# Tuning a minibinder against a Burkholderiaceae tail assembly chaperone

Target, the tail assembly chaperone (possibly one domain of it): MPILSKATKGAILSAPHLKTETVDVPEWGDGVAVIVSEMSGLARDAYYAKHKADDKDVPISAVQADLLLVTVVDESGTQVLDESDIEALRAQGSAALDRVADAAMRINGMKPGAVEGAAKNSGAATSGASGSDSLPVSGSQ

Starting design, a 66-residue minibinder: MSRRERLEAQEEKVQQEMGKRFRKFIVDFRDAAGSGDHEEAAKLAREYQEYFDRKMAEIAALRAAM

In silico complex, binder last:
Amino acid sequence: MPILSKATKGAILSAPHLKTETVDVPEWGDGVAVIVSEMSGLARDAYYAKHKADDKDVPISAVQADLLLVTVVDESGTQVLDESDIEALRAQGSAALDRVADAAMRINGMKPGAVEGAAKNSGAATSGASGSDSLPVSGSQ
Amino acid sequence: MSRRERLEAQEEKVQQEMGKRFRKFIVDFRDAAGSGDHEEAAKLAREYQEYFDRKMAEIAALRAAM
Repeated sequence: MPILSKATKGAILSAPHLKTETVDVPEWGDGVAVIVSEMSGLARDAYYAKHKADDKDVPISAVQADLLLVTVVDESGTQVLDESDIEALRAQGSAALDRVADAAMRINGMKPGAVEGAAKNSGAATSGASGSDSLPVSGSQ
Repeated sequence: MSRRERLEAQEEKVQQEMGKRFRKFIVDFRDAAGSGDHEEAAKLAREYQEYFDRKMAEIAALRAAM
């Protein structure tokens, strides 16, 4: 396995190395799925700049929609959603939003035990399970 | 206000409280994880999950009553 070095950094860092998981969303149509991704450092910065602790009421669907904006990607890893999609996302049923947001939280290490699971070798052959919890390949850990 | 309208208003209030709590969790988790306090980050994640599960049960009960 190559170690990050001056000789290898161009090849290693030419693309993001973010974990992804596919989540089925049948409520949105037959065969519909989304891909949720680990946030890049830039995406994480943008998300936390938008969400500051305060006492103002905010509906959970709005906070979930913002999370989806920074975690839902296409097969190339490019974010699919933007600010213009928030109203449409919030109009969706809560079961679908909760499922996708939960997966986005999980892949980003925001669930109980996720830090330990992501840090340990869980890359032993994954047999037939949907969704993949590959070993992290970035240095963001 | 009808019974259904009262229950819908209650659910909306729970959704608003949940949004505020989720935002607080996100910020607190970032701060704990960013400072390397992984025990606090794990505790925050556990407490949020318990809160979320409890609130989803409340919403399910409200919806069943409508």

The binder lays two helices across a site made of target helices and loops. Its first helix runs along target Tyr47, Tyr48 and His51, the loop from Asp54 to Pro59, and the nonpolar side chains of Ile60, Val63, Met105 and Met110. Its second helix reaches target Ser94, Asp98, Lys111 and Pro112.

All structures and binding outcomes here are computational estimates, and none has been measured. Each step edits the incumbent, the best design so far, and is compared with it.

## Step 1

What do Q16R and G19I, both in the first helix, do to the starting design?

Prediction: Computed binding goes down sharply. Binder Gln16 lies against target Val58 and Pro59 and hydrogen-bonds to the Val58 backbone, while binder Gly19 just grazes target Val58, Pro59, Ile60 and Val63. The variant cannot be placed reliably, so its contacts are unknown. Either edit could be responsible, and neither is kept.

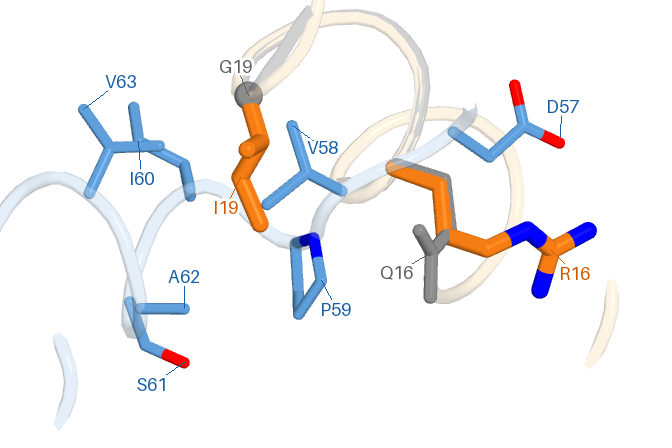
G19I and Q16R overlaid on the earlier pose, with old side chains gray, new ones orange, and target residues, including Val58, Pro59 and Ile60, blue. Here and below, any dashes link polar atoms that lie close in one sampled model; the text counts only contacts that most of the models share.

## Step 2

How does G19I fare alone?

Prediction: It comes out far behind in the prediction, again without a dependable pose. Glycine has only a hydrogen for a side chain, which lets a helix approach its partner closely. Branched isoleucine probably cannot fit beside target Val58 through Val63. This edit alone could account for step 1, leaving the effect of Q16R unknown.

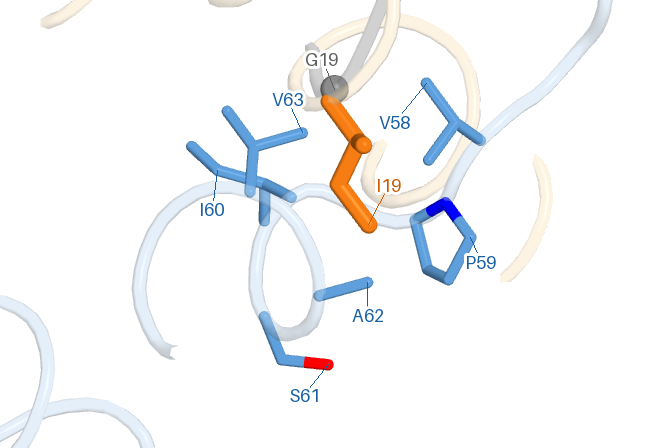
G19I overlaid on the earlier pose, beside target Val58 through Val63.

## Step 3

What follows from pairing F29L in the first helix with Q49I in the second?

Prediction: The calculation strongly disfavors the pair. Binder Phe29 rests on target Gly109 and Met110, and binder Gln49 hydrogen-bonds to target Lys111. Leucine offers less surface than the ring, and isoleucine's side chain cannot form that bond. Either loss might matter, but no trustworthy structure emerges.

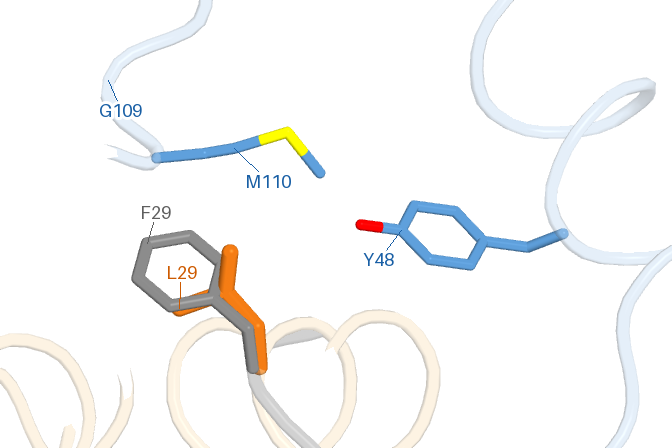
F29L overlaid on the earlier pose, with target Tyr48, Gly109 and Met110.

## Step 4

How do M18S and R46Q compare with the incumbent?

Prediction: The variant is less likely to bind, by the model, and its placement is uncertain. Binder Met18 sits against target Ile60, whereas binder Arg46 only brushes target Pro112. Losing nonpolar contact with the small, polar serine is the more plausible cause, though the edits are not separated.

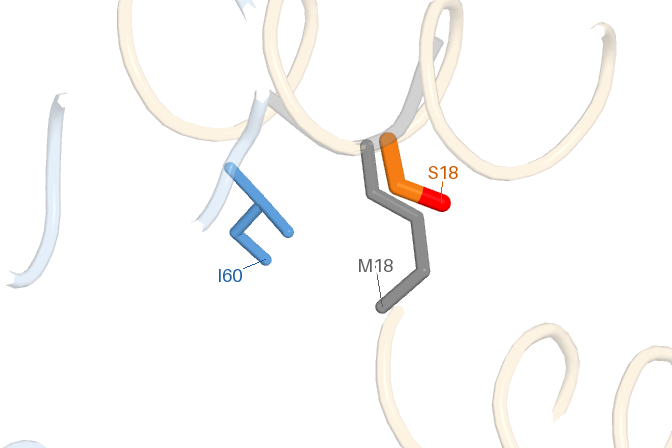
M18S beside target Ile60.

## Step 5

What happens with I26L, which moves a side-chain branch in the first helix?

Prediction: Computed binding goes up, and this variant becomes the incumbent. Like isoleucine, binder Leu26 touches target Tyr47, Tyr48 and Met110 and makes a backbone hydrogen bond to that Tyr48. Nearby, binder Val27 gains contact with target Tyr48, while binder Arg30 comes close to the like-charged target Arg44. A subtle adjustment of fit may be at work, but the contacts do not clearly explain the gain.

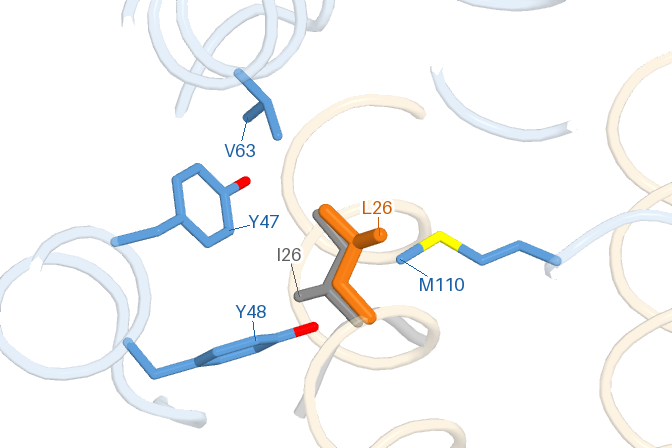
I26L among target Tyr47, Tyr48, Val63 and Met110.

## Step 6

With Leu26 in the binder, what do F25V and Q49W do?

Prediction: They send computed binding steeply down, and the model finds no convincing arrangement. Binder Phe25 covers target Met105 and Met110, flexible partners well suited to an aromatic ring. Valine may fall short of them, while tryptophan puts bulk where binder Gln49 bonds to target Lys111. The share of each edit is unknown.

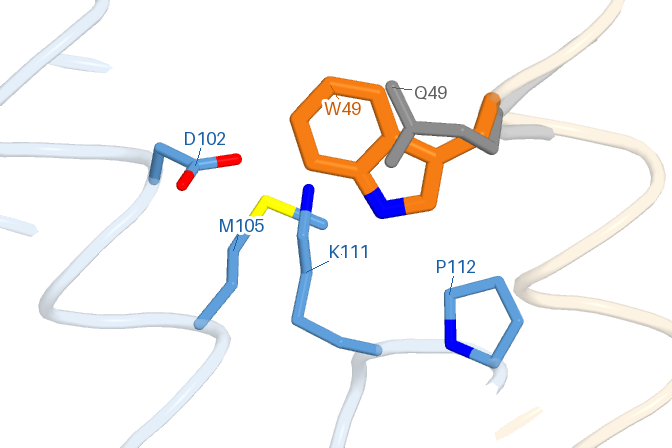
Q49W overlaid on the earlier pose, with target Asp102, Met105, Lys111 and Pro112.

## Step 7

What is the effect of K20V and R23H, which replace positive charges on the first helix?

Prediction: By the model, the variant is much less likely to bind. Binder Lys20 touches target Lys56, and binder Arg23 lies against target His51 and Val58 while forming a salt bridge with Asp54. Histidine, shorter and mostly neutral, would probably lose that bridge. With paired edits and no settled pose, this remains an inference.

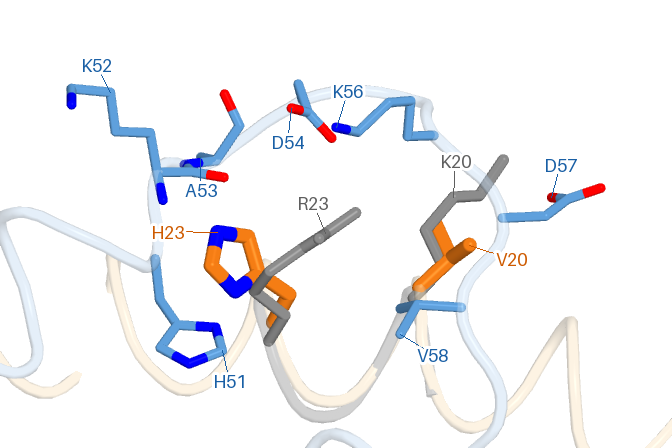
R23H and K20V overlaid on the earlier pose, near target His51, Asp54, Lys56 and Val58.

## Step 8

How does the single edit M18Y fare?

Prediction: It is heavily disfavored by the calculation, which yields no reliable complex. Binder Met18 can bend to fit target Ile60, whereas tyrosine brings a rigid ring and a polar tip. Together with step 4, this suggests that the position suits a flexible, nonpolar side chain of moderate size.

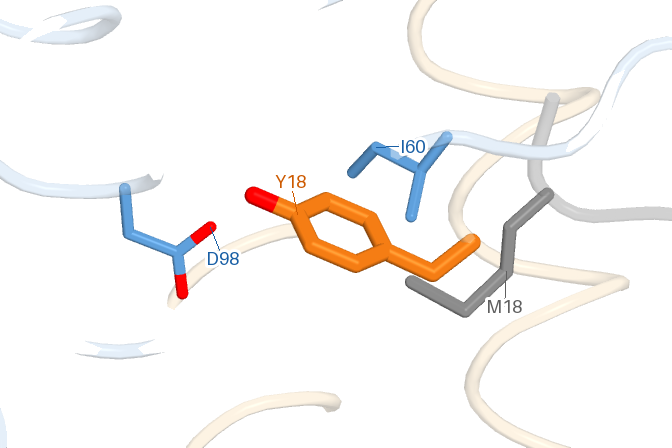
M18Y with target Ile60 and Asp98.

## Step 9

What comes of combining R30F with M56Q?

Prediction: Computed binding stays about level, so the incumbent stands. Binder Phe30 removes the positive charge beside target Arg44 and contacts Met39, Arg44, Tyr47 and Met110. Binder position 56 only skims target Asp98, before and after. Meanwhile binder Leu26 loses its packing and hydrogen bond with target Tyr48, so gains and losses may cancel.

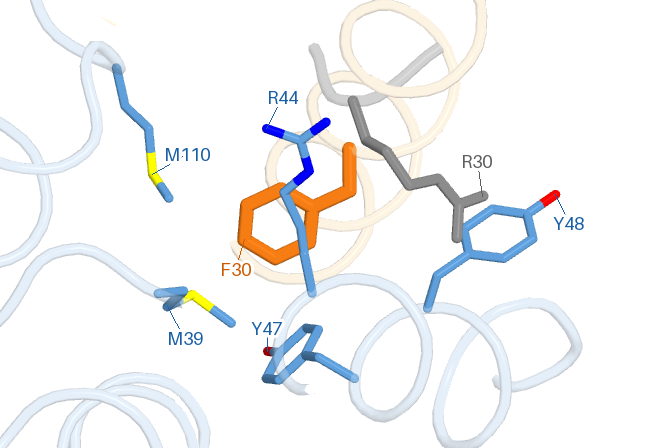
R30F among target Met39, Arg44, Tyr47, Tyr48 and Met110.

## Step 10

Where do R30G and A41W leave the design?

Prediction: It comes out roughly even in the prediction and is not kept. Binder Gly30 sheds the charge near target Arg44 but also most contact with target Tyr48. On the second helix, binder Trp41 settles against target Val115, which alanine hardly reaches. The edits may offset each other, or binder Arg30 may contribute little overall.

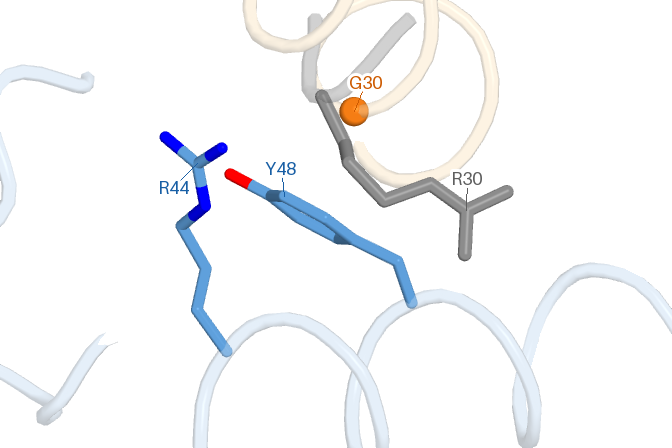
R30G beside target Arg44 and Tyr48.

## Step 11

What comes of combining Q16Y with R30F?

Prediction: Computed binding goes up sharply, and both edits join Leu26 in the new incumbent. Binder Tyr16 gives up glutamine's hydrogen bond to the target Val58 backbone but still lies along Asp57, Val58 and Pro59. Binder Phe30 nestles among target Met39, Arg44, Tyr47, Tyr48 and Met110, and binder Arg23 gains a hydrogen bond to the backbone of target Asp54.

Aromatic rings plausibly suit both the proline-containing loop and the tyrosine-rich patch. The contrast with step 9 points toward Q16Y, but that variant also carries M56Q, so neither edit earns sole credit.

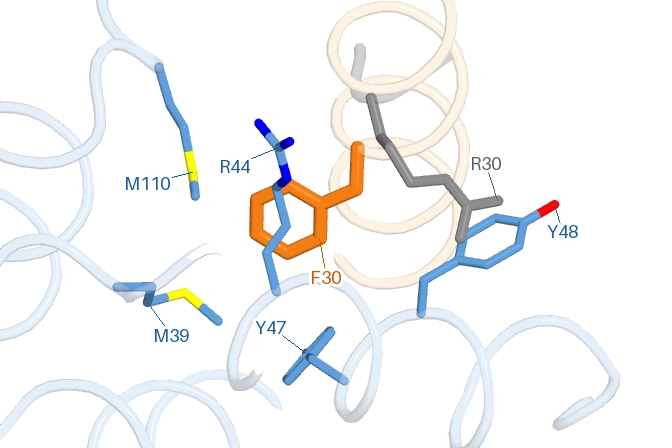
R30F with target Met39, Arg44, Tyr47, Tyr48 and Met110.

## Step 12

How does this incumbent respond to K20T and F22W?

Prediction: The variant falls far behind in the prediction. Binder Phe22 fits against target Ile60, Val63, Gln64 and Met105. Tryptophan trades Ile60 and Gln64 for Leu67 and Met110, suggesting that the larger ring cannot take the same seat. Binder Thr20 adds a hydrogen bond to target Asp57 where lysine only grazed Val58, yet it cannot be ruled out as a cause.

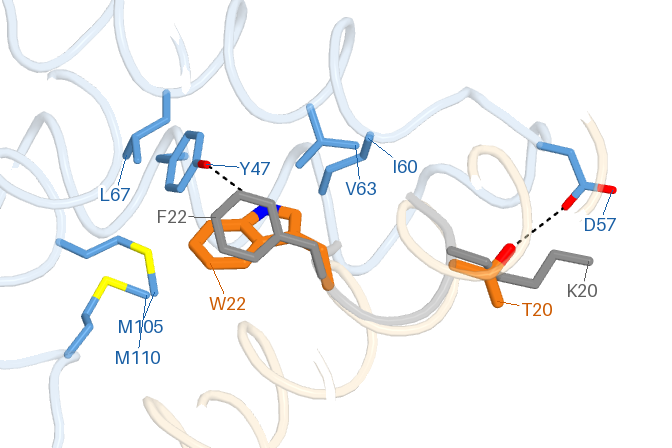
F22W and K20T with target Asp57, Ile60, Val63, Leu67 and Met105.

## Step 13

What do K20L and F52R do together?

Prediction: The calculation disfavors them by a wide margin. Binder Leu20 gains contact with target Asp57, and binder Arg52 exchanges phenylalanine's contact with target Ile60 for a salt bridge to Asp98. Nonpolar cover may be worth more here than the bridge. Alternatively, binder Lys20 may matter more than its sparse contacts imply, since steps 7 and 12 also remove it.

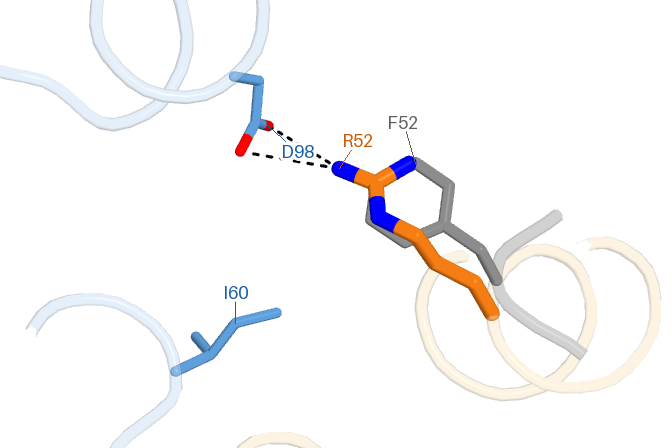
F52R with target Ile60 and Asp98.

## Step 14

What happens when L26E puts an acidic side chain in the first helix?

Prediction: Computed binding is about unchanged, and the incumbent keeps Leu26. Binder Glu26 loses contact with target Met110 but stays against Tyr47 and hydrogen-bonds to it. Binder Arg23 also rearranges, exchanging bonds to the backbone of target Asp54 and Lys56 for a hydrogen bond to His51 and a salt bridge with Asp66. These polar contacts may make up for the losses.

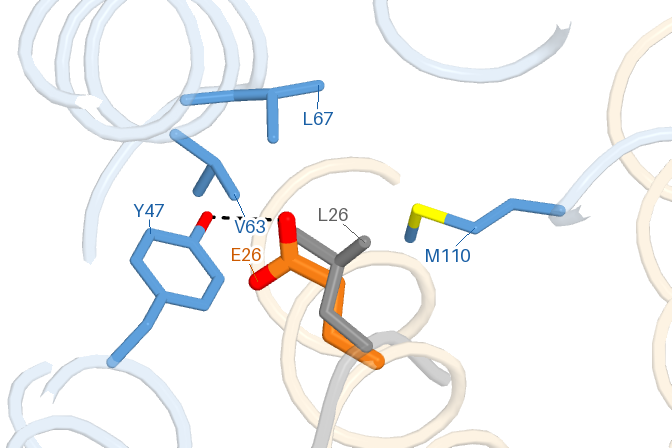
L26E among target Tyr47, Val63, Leu67 and Met110.

## Step 15

How do D31L and Q49N, one on each helix, fare?

Prediction: The model rates the variant far less likely to bind and cannot place it with confidence. Binder Asp31 touches target Tyr48, while binder Gln49 bonds to target Lys111 and rests on Pro112. Asparagine keeps the amide but may be too short, and leucine removes a polar partner for the tyrosine. As in steps 3 and 6, the Gln49 edit is not isolated.

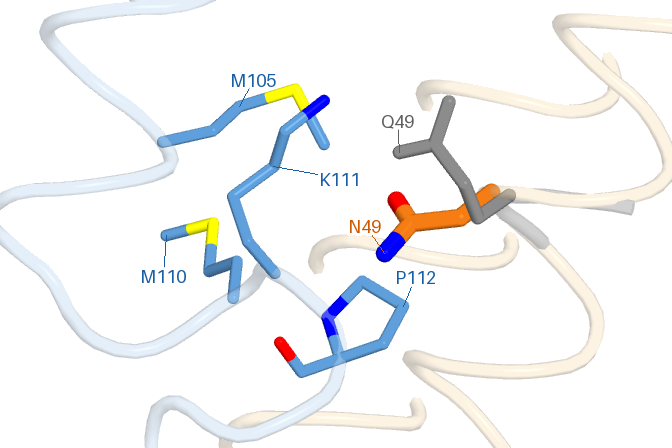
Q49N overlaid on the earlier pose, with target Met105, Met110, Lys111 and Pro112.

## Step 16

What results from L26I, which restores the starting residue, together with M56K?

Prediction: The pair is favored by the calculation and is carried forward. Binder Lys56 forms a salt bridge with target Asp98, which methionine scarcely reaches. Binder Ile26 keeps target Tyr47 and trades Met110 for His51, and binder Asp31 gains a hydrogen bond to target Tyr48. The bridge is an appealing explanation, since leucine leads isoleucine in step 5, but the surroundings have changed and M56K is not tested alone.

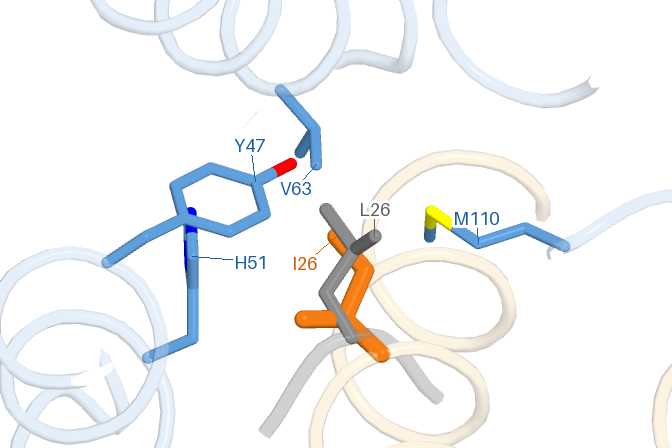
L26I among target Tyr47, His51, Val63 and Met110.

## Step 17

What is the effect of G19L with R63L?

Prediction: Computed binding drops a long way, and the incumbent stays. Binder Leu19 presses on target Ser61 and Val63, and the pose shifts. Binder Gln15 loses its backbone hydrogen bond with target Ile60, and binder Tyr16 leaves target Asp57 and Val58. This fits the crowding inferred in step 2, although binder Leu63 also forfeits arginine's hydrogen bond to target Ser94.

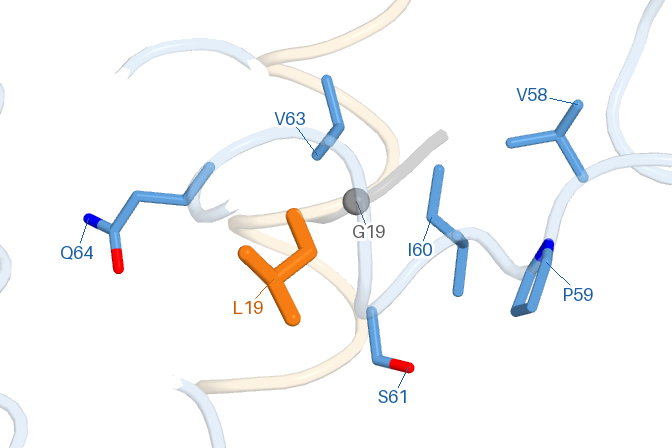
G19L with target Val58, Ile60, Ser61 and Val63.

## The resulting design

The best design overall comes from step 16: MSRRERLEAQEEKVQYEMGKRFRKFIVDFFDAAGSGDHEEAAKLAREYQEYFDRKKAEIAALRAAM

It differs from the start by Q16Y, R30F and M56K, with position 26 back at isoleucine. It comes out far ahead of the start in the prediction, and its interface is modelled with confidence.

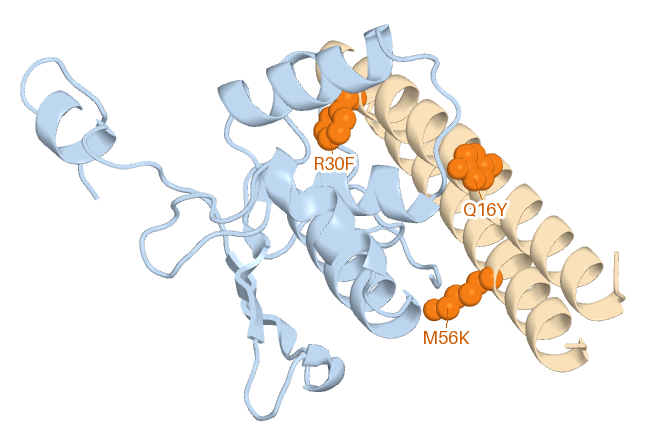
The whole final complex, with the target pale blue, the binder pale orange, and side chains that differ from the start as orange spheres.

## What this target wants

The predictions favor a first helix that lies close against target Val58 through Val63, with binder Gln15 bonded backbone to backbone with target Ile60. Single edits give the clearest advice: keep binder Gly19 tiny, and prefer flexible methionine to tyrosine at position 18.

The favored design puts aromatic rings at binder positions 16 and 30, one along the target's Asp57 to Pro59 loop and the other by target Arg44 and Tyr47. Binder Phe22, Phe25 and Phe29 cover the largely nonpolar surface around target Ile60, Met105 and Met110. Binder position 26 is more forgiving, accepting leucine, isoleucine or glutamate depending on its surroundings.

Around this core, the predictions favor long polar side chains: binder Arg23 for target Asp54, binder Gln49 for target Lys111, binder Lys56 for target Asp98 and binder Arg63 for target Ser94. The evidence for these and for the aromatic positions comes from paired edits, so it is less certain.

By the model, it is best to avoid bulk at binder position 19 and to be wary of resizing its Phe22, Phe25 or Phe29, or replacing its Lys20, Arg23, Gln49 or Phe52. A new hydrogen bond or salt bridge does not guarantee higher computed binding, particularly when existing nonpolar contact is lost along the way.